# Substitutions in an antibody Fv modelled against a gastrotropin-like protein

The starting design was an antibody Fv, modelled with both variable domains against one face of a gastrotropin-like protein from Osmerus, or possibly one domain of it. All structures and effects on binding reported here were computed, with outcomes judged by how a structure prediction model rated the interface, and none was measured.

Target: MSFTGKYQMVRKENFDEYMQLHGLNNDLVKKGIDDMWVTEINQNDDFTLTKQFKNRSWTNTFTVGEHCELTSVNGVKFMTTPTIEEGKLKIQYPLYLYTAEVNGDELIETNTIFTKKGSSICYYYSKRI

Starting design: VH: QVQLVQSGAEVKKPGASVKVSCKASGYTFRKRSIHWVRQAPGQGLEYMGWISGKKGTANYAQKFQGRVTMTRDTSISTVYMEVRRLRSDDTAVYYCATHVYSLDVWGQGTLVTVSS VL: DIVMTQSPSSLSASVGDRVTITCRASQNTYGMIHWYQHEPGKAPKLLIYAAFLLAGGVTSRFSGSGSGTDFTLTISTLQPEDFATYYCLQDLSRLGTFGGGTKVDIK

Structure prediction before any mutation:
Amino acid sequence: MSFTGKYQMVRKENFDEYMQLHGLNNDLVKKGIDDMWVTEINQNDDFTLTKQFKNRSWTNTFTVGEHCELTSVNGVKFMTTPTIEEGKLKIQYPLYLYTAEVNGDELIETNTIFTKKGSSICYYYSKRI
Amino acid sequence: QVQLVQSGAEVKKPGASVKVSCKASGYTFRKRSIHWVRQAPGQGLEYMGWISGKKGTANYAQKFQGRVTMTRDTSISTVYMEVRRLRSDDTAVYYCATHVYSLDVWGQGTLVTVSS
Amino acid sequence: DIVMTQSPSSLSASVGDRVTITCRASQNTYGMIHWYQHEPGKAPKLLIYAAFLLAGGVTSRFSGSGSGTDFTLTISTLQPEDFATYYCLQDLSRLGTFGGGTKVDIK
């Protein structure tokens, strides 16, 4: 099952609640409401995961299973160990767990934030282009 | 089941070197980094560094830079951690551990005693 | 390096007590902080990862909280097997850093 492709976001789910609970950087919060970004994935021995926003792009390259340095969308450098579990790519980012899976022509991504009140899951749906 | 098995205890004199092994099983060896942590008697846990599973590159905490070398032998799924120019304050239990979401699986520890 | 300052360094408690241990980071760790239990003669054991998440097989008596630079491990009802030393770890940076530890002794 290959993640390789270029995907245009077509829908977000639970985004407003997620942003409120996460307390994300003001720039991302303000821009994320209107952005329907493109996700580019190149999966070979390594993953290259790129988000194409209106005025910038955000790219990380990593090896699944390896302790890697990634950069958050807000420029924070952090160490994480990306995994693939049951066909889903999982990456622990600062303050949220990222997942991605491909189902046919659809890329489904989630961000999960954990708080004292429980968890909140934001879904991003993208179509292959 | 992921498991890390370390070599046995060692007694060394000051100035010598020690090489501790950590044999991995239950996962694809090149798929996980191995981290090293030690604890001297009466002291807390001290992070030493890590070696990547795929690339074999090592990263050392500043305190250990220049005295510690981490290597691997992928044919036997084993990581080695060597401390050179041993001092009495290197007496400690040395642990290896894997990292997935944190240091989640640990070896049993190897006591290294440095005494004259 | 990110310095992790743990307090208290030791405490005495009875079975049934609620125990709270704190860890302060020298800079924002973005929740990339983990808690370990360490008994003499055994390997350390992961309790809580990513500030809040209970590790597999760990009793729900343990919980984590905090944000920014300040994080807390709580043992809701202390049991005989919980007398140990507890450590926080940050692994946000390329090289992790442990706190100084908190020894929990029987009163």

Numbering is sequential along each chain. Binder residues are marked VH or VL, and unmarked residues belong to the target.

VH engaged mainly polar loops. VH His35, Trp50 and His99 lay against target His67, VH Ser52 hydrogen-bonded to Glu66, and VH Lys54 formed a salt bridge with Asp46. VL covered a more hydrophobic surface, with VL Tyr30 against target Val76, Pro94 and Leu95, VL Leu92 against Phe78 and VL Leu53 against Phe114. VL Arg94 paired with target Glu69.

## 1. CDR-H3 and CDR-L3

With VH p.Tyr101Asn / VL p.Leu92Phe, predicted affinity increased over the starting design, and both substitutions were kept. Neither residue at VH 101 made a stable target contact. VL Phe92 retained the leucine's contact with Phe78 and backbone hydrogen bond with Met79, and also reached Val76. VL Met32 gained contact with Phe78, while VH Val100 lost its bond to Thr81. The larger ring plausibly covered this hydrophobic patch better, although its effect was not isolated.

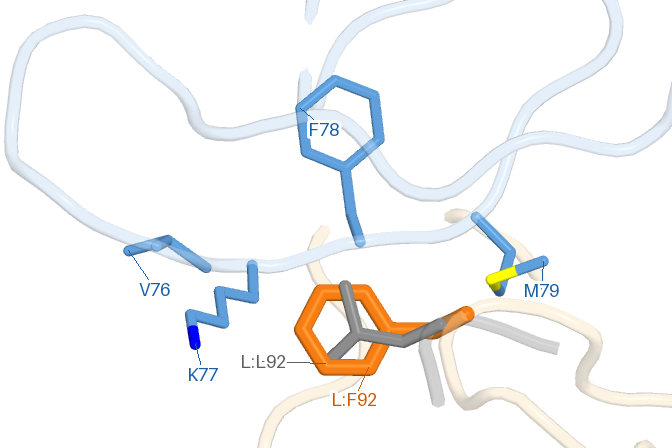
VL p.Leu92Phe beside target Val76, Lys77, Phe78 and Met79, with the old side chain gray, the new one orange and target residues blue. The close-ups each come from a single predicted structure, whose polar contacts are dashed; the description keeps to bonds found in a majority of the models.

## 2. CDR-L3

VL p.Asp91Ser improved the modelled interface and was carried forward. The aspartate had only grazed His67 and Met79, and the serine grazed Met79 alone. The larger changes lay elsewhere: VH Ser33 engaged Gly65, Glu66 and His67, VH Lys31 lost a backbone bond with Glu66, and VH His99 lost its His67 contact and backbone bond to Thr81. Removing a charge with no evident partner may have let the Fv settle differently.

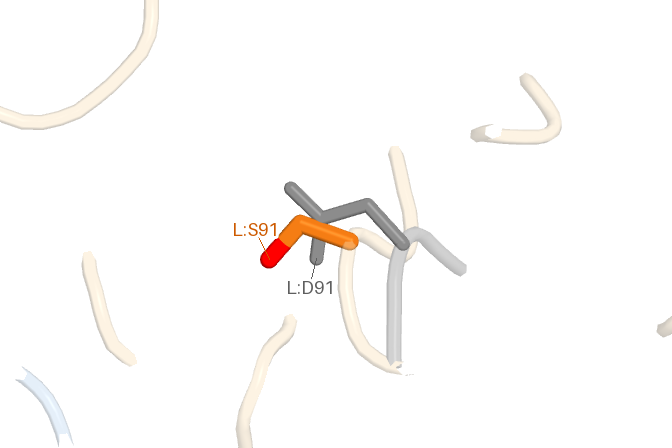
VL p.Asp91Ser, with no target residue near enough to be drawn.

## 3. CDR-H2 and CDR-L2

VH p.Lys54Arg / VL p.Leu53Arg left predicted affinity about level with the best design so far and was not adopted. VH Arg54 kept the lysine's bonds to Asp46 and Glu66 and added a salt bridge with Asp45. VL Arg53 stayed against Phe114 but lost the leucine's contact with Leu97. The effects may have cancelled, or both may have been small.

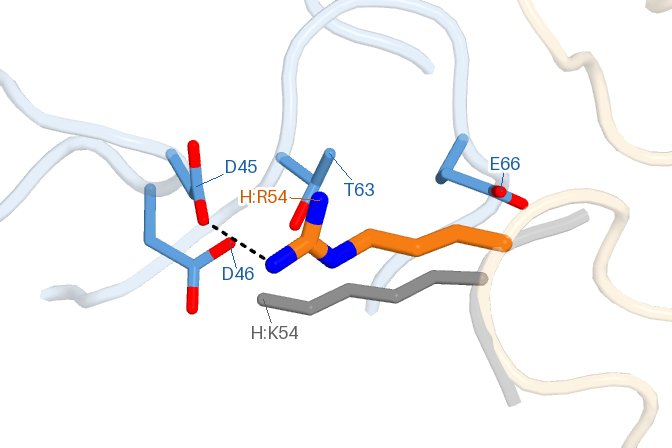
VH p.Lys54Arg with target Asp45, Asp46, Thr63 and Glu66.

## 4. CDR-L3

VL p.Arg94Phe caused a large predicted loss and was discarded. In the best design so far, the arginine only brushed His67 and Met79, whereas the phenylalanine rested against Met79. These contacts did not explain the loss. A rigid, uncharged ring may be poorly suited to a position near acidic Glu69.

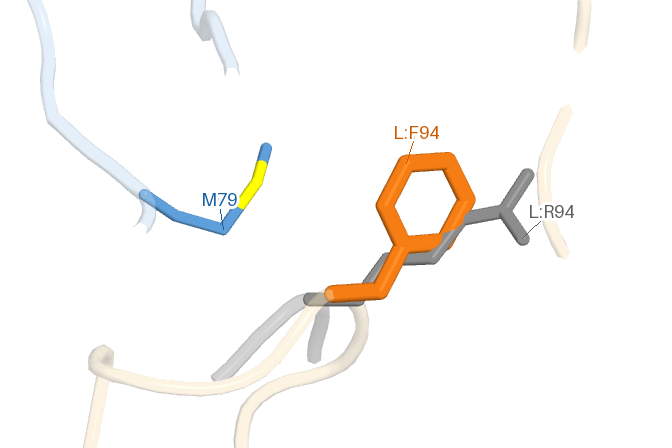
VL p.Arg94Phe beside target Met79.

## 5. CDR-L1 and CDR-L2

The candidate carrying VL p.Gly31Ile / VL p.Leu53Arg was expected to be a stronger binder and became the best design so far. Where glycine had scarcely reached Leu95, VL Ile31 lay against it and formed a backbone hydrogen bond with Pro94. VL Met32 gained contact with Pro94 and VL Phe52 with Thr115, while VL Tyr30 lost its backbone bond with Leu95.

VL Arg53 kept the Phe114 contact, gave up Leu97 and brought a like charge close to Lys90. Added hydrophobic contact at VL 31 therefore seemed the likelier source of the gain, but it was never tested alone.

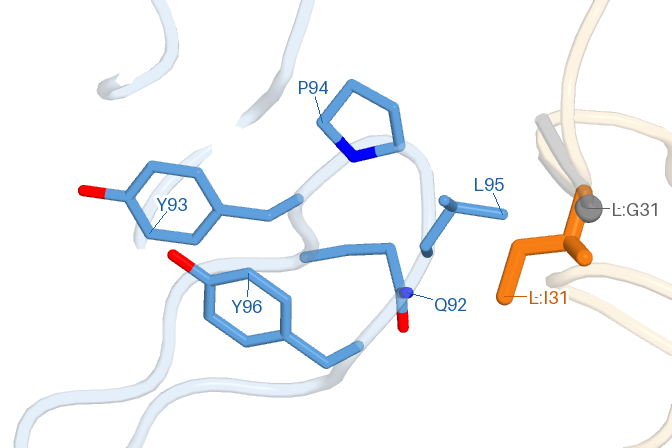
VL p.Gly31Ile beside the target segment from Gln92 to Tyr96.

## 6. CDR-H2

VH p.Ser52Arg made no clear difference by the score, and serine stayed. The serine's hydrogen bond to Glu66 gave way to simple side-chain contact. Placing a positive charge beside the glutamate did not produce a salt bridge.

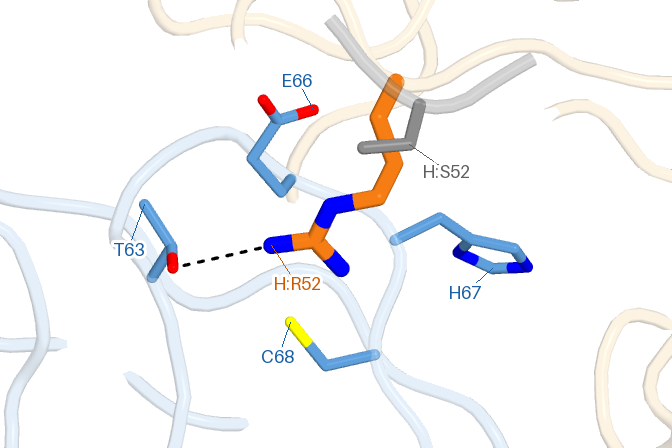
VH p.Ser52Arg with target Thr63, Glu66, His67 and Cys68.

## 7. CDR-H1 and CDR-L1

The modelled interface deteriorated with VH p.Arg32Leu / VL p.Met32Ser, and the pair was dropped. VH Leu32 kept little of the arginine's contact with Gly65, and VH Ser33 and Gly53 lost hydrogen bonds to Glu66. The short VL Ser32 made no lasting contact where methionine had covered Gln92 and Pro94. Either substitution could have been responsible.

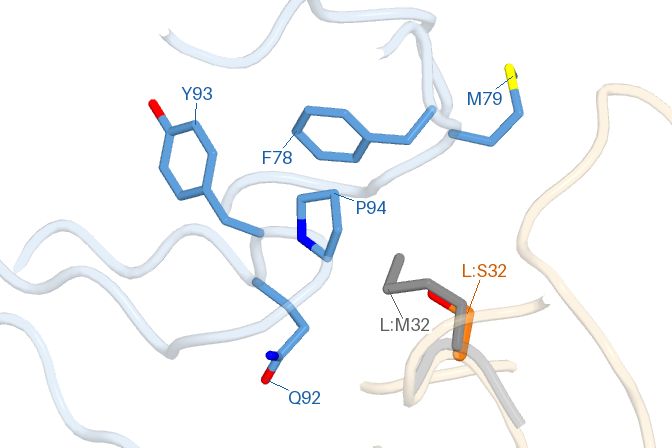
VL p.Met32Ser with target Phe78, Met79, Gln92, Tyr93 and Pro94.

## 8. CDR-H3 and CDR-L1

VH p.His99Arg / VL p.Ile31Arg was far inferior by the score and was rejected. VH Arg99 met Thr81 as the histidine had. VL Arg31 still touched Leu95, but exchanged the backbone bond with Pro94 for a hydrogen bond to the Phe114 backbone. The VL Arg94 salt bridge and the VH Ser33 backbone bond to Glu66 disappeared, while VH Lys54 and VL Arg94 gained contact with Glu66 and Met79, respectively. Long, charged side chains may have crowded these uncharged sites, although their separate effects were unresolved.

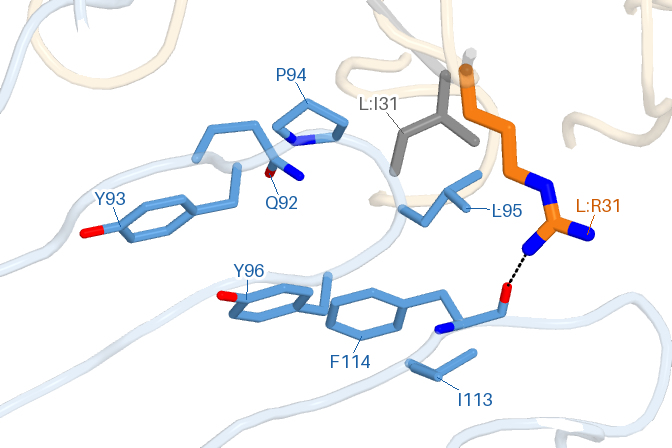
VL p.Ile31Arg with target Gln92 to Tyr96, Ile113 and Phe114.

## 9. CDR-L1

Predicted affinity decreased sharply with VL p.Tyr30Glu, so tyrosine was retained. Glutamate still touched Pro94 and Leu95 but no longer reached Val76, and VL Arg94 gained contact with Met79. A carboxylate was probably a poor replacement for a broad ring across this hydrophobic surface.

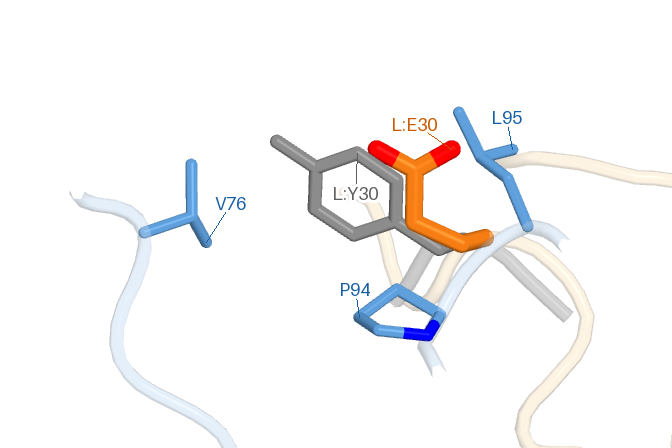
VL p.Tyr30Glu with target Val76, Pro94 and Leu95.

## 10. CDR-H1

VH p.Lys31Pro left the modelled interface about as good as before and was not kept. The lysine's salt bridge with Asp45 and contact with Thr63 gave way to glancing contacts with Val64 and Glu66. VH Ser33 also lost its backbone bond to Glu66. These interactions appeared to contribute little on balance.

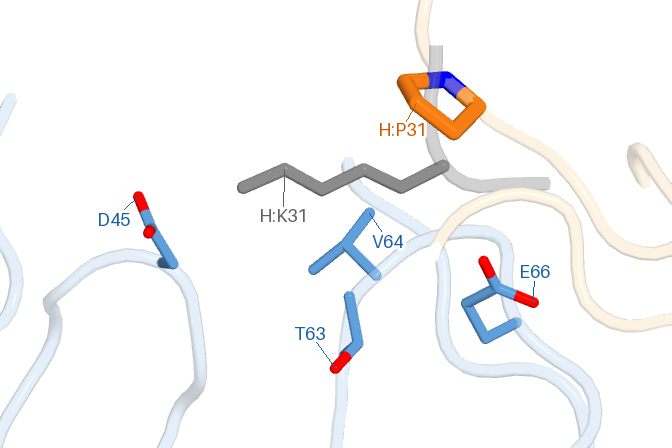
VH p.Lys31Pro with target Asp45, Thr63, Val64 and Glu66.

## 11. CDR-L1

VL p.Tyr30Ile was expected to be a much weaker binder and was set aside. Like glutamate, isoleucine held Pro94 and Leu95 but missed Val76. VL Ile31 gained contact with Pro94, and VL Phe52 lost Thr115. Since both a charged and a hydrophobic replacement gave large predicted losses, the reach and flat shape of tyrosine probably mattered more than hydrophobicity alone.

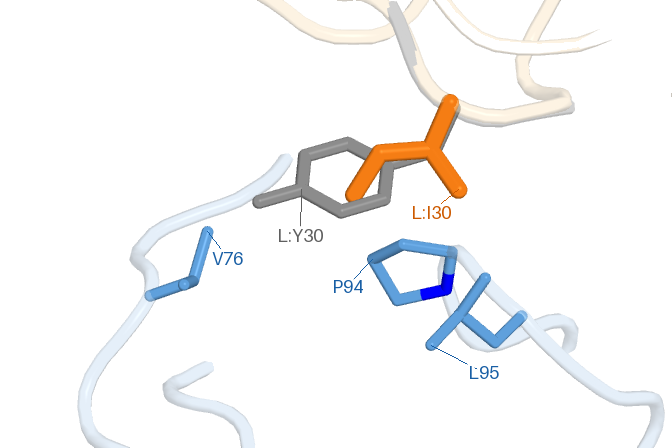
VL p.Tyr30Ile with target Val76, Pro94 and Leu95.

## 12. CDR-L3

VL p.Phe92Leu / VL p.Arg94Phe gave a predicted loss and was not carried forward. Restoring VL Leu92 removed the Val76 contact while preserving those with Phe78 and the Met79 backbone. VL Phe94 lay against Met79, and the arginine's salt bridge with Glu69 was gone. Because phenylalanine at VL 94 had already been unfavorable alone, the loss could not be assigned to the reversion.

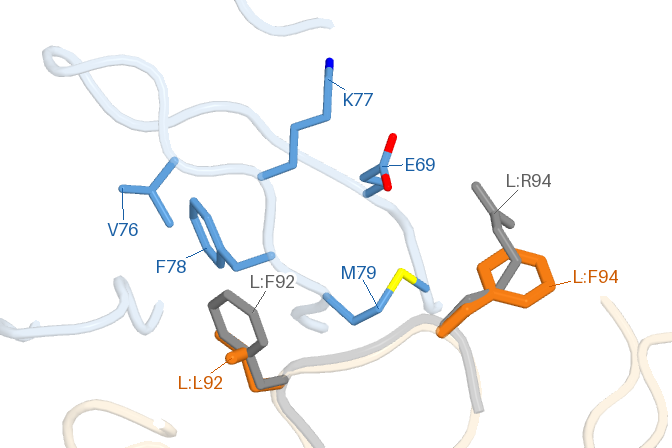
VL p.Phe92Leu / VL p.Arg94Phe with target Glu69 and Val76 to Met79.

## 13. CDR-H1 and CDR-H2

With VH p.Ser33Arg / VH p.Gly53Lys, the modelled interface deteriorated severely, and neither was kept. VH Ser33 had hydrogen-bonded along Gly65, Glu66 and His67, but arginine held only His67. VH Lys53 lost the glycine's backbone bond to Glu66 and found no stable partner, and VH Trp50 lost Met79. Although the charges complemented Glu66, one or both side chains were probably too bulky for close approach to this loop.

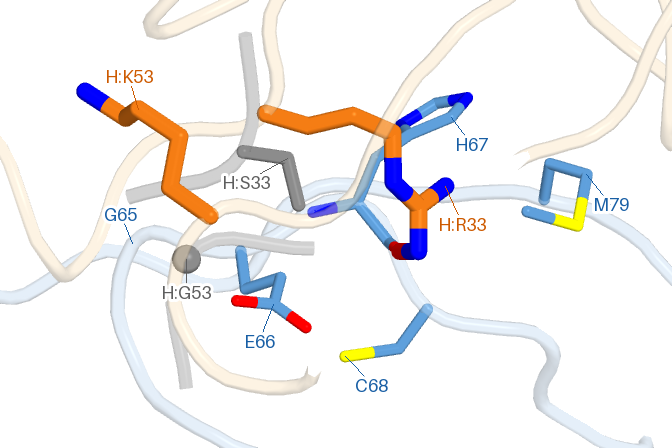
VH p.Ser33Arg / VH p.Gly53Lys with target Gly65 to Cys68 and Met79.

## 14. CDR-H1 and CDR-H3

VH p.Arg32Phe / VH p.His99Ile was comparable by the score and did not displace the best design so far. VH Phe32 preserved the contact with Gly65, while VH Ile99 only skimmed Thr81. The VH Ser33 backbone bond to Glu66 and the VL Arg94 salt bridge were lost. Both also vanished in candidate 8, so their absence alone was unlikely to explain that large predicted loss.

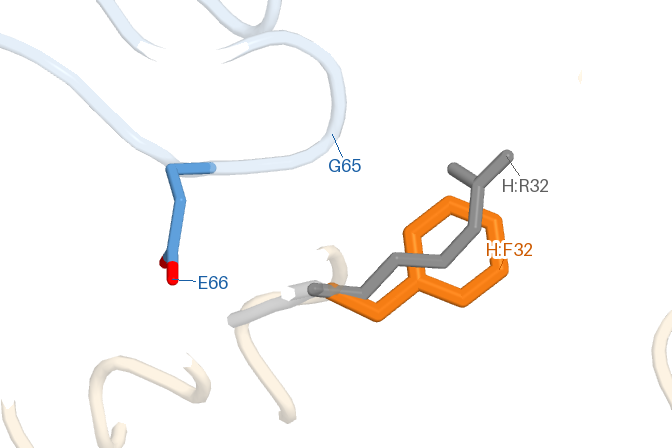
VH p.Arg32Phe with target Gly65 and Glu66.

## 15. CDR-H1 and CDR-L3

Predicted affinity was essentially unchanged by VH p.Lys31Ser / VL p.Ser91Thr, which was not adopted. VH Ser31 gave up Asp45 and Thr63 for faint contacts with Val64, Gly65 and Glu66, again suggesting a tolerant position. VL Thr91, small and uncharged like serine, remained at the edge of Met79.

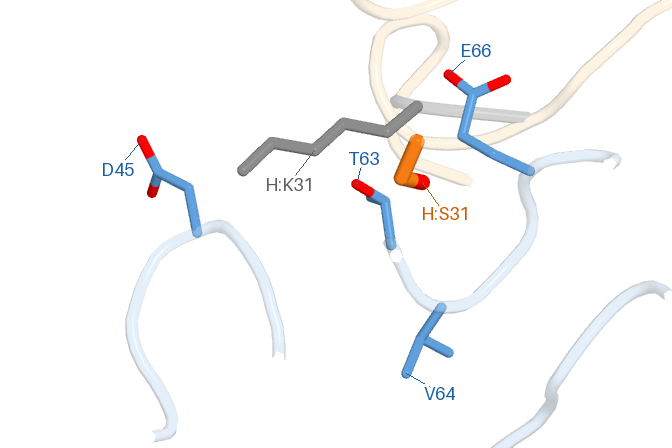
VH p.Lys31Ser with target Asp45, Thr63, Val64 and Glu66.

## 16. CDR-L3

VL p.Arg94Lys brought neither a clear predicted gain nor a loss, and arginine remained. Lysine formed no salt bridge with Glu69 and only grazed His67 and Met79. Set against the phenylalanine results, this suggested that a flexible, positive side chain suited the position even without a direct ion pair.

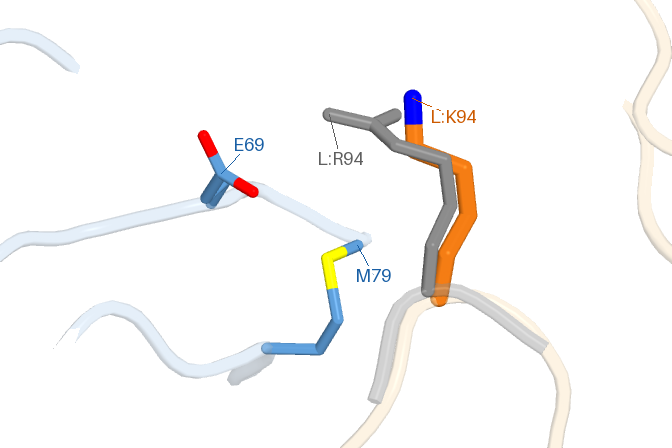
VL p.Arg94Lys with target Glu69 and Met79.

## The final design

Candidate 5 was the best overall, combining VH p.Tyr101Asn with VL p.Gly31Ile / p.Leu53Arg / p.Asp91Ser / p.Leu92Phe. It was expected to be a much stronger binder than the starting design, and its interface was predicted with confidence.

Final design: VH: QVQLVQSGAEVKKPGASVKVSCKASGYTFRKRSIHWVRQAPGQGLEYMGWISGKKGTANYAQKFQGRVTMTRDTSISTVYMEVRRLRSDDTAVYYCATHVNSLDVWGQGTLVTVSS VL: DIVMTQSPSSLSASVGDRVTITCRASQNTYIMIHWYQHEPGKAPKLLIYAAFRLAGGVTSRFSGSGSGTDFTLTISTLQPEDFATYYCLQSFSRLGTFGGGTKVDIK

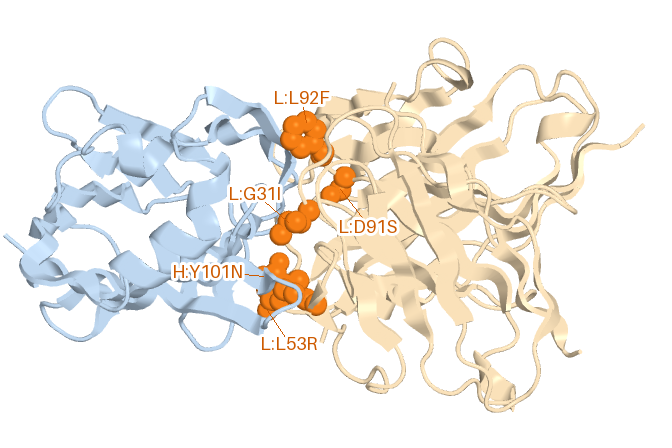
The whole final complex, with the target pale blue, the binder pale orange and side chains that differ from the start as orange spheres.

## What the predictions favored

On the hydrophobic surface formed by target Val76, Phe78, Pro94 and Leu95, the predictions favored broad nonpolar coverage. The clearest preference was for tyrosine at VL 30. Phenylalanine at VL 92, isoleucine at VL 31 and methionine at VL 32 fitted the same pattern, although each was tested only alongside another substitution. Near Met79 and Glu69, the preference was for a small, uncharged residue at VL 91 and arginine or lysine at VL 94.

At the target's Gly65 to His67 loop, the predictions favored the small pair VH Ser33 and Gly53, which allowed close hydrogen bonding. VH 31 and 52 tolerated the changes tried, and salt bridges to Asp45 brought no evident advantage. The changes to avoid were glutamate or isoleucine at VL 30, aspartate at VL 91, phenylalanine at VL 94, and long basic residues introduced together at VH 33 and 53 or at VH 99 and VL 31.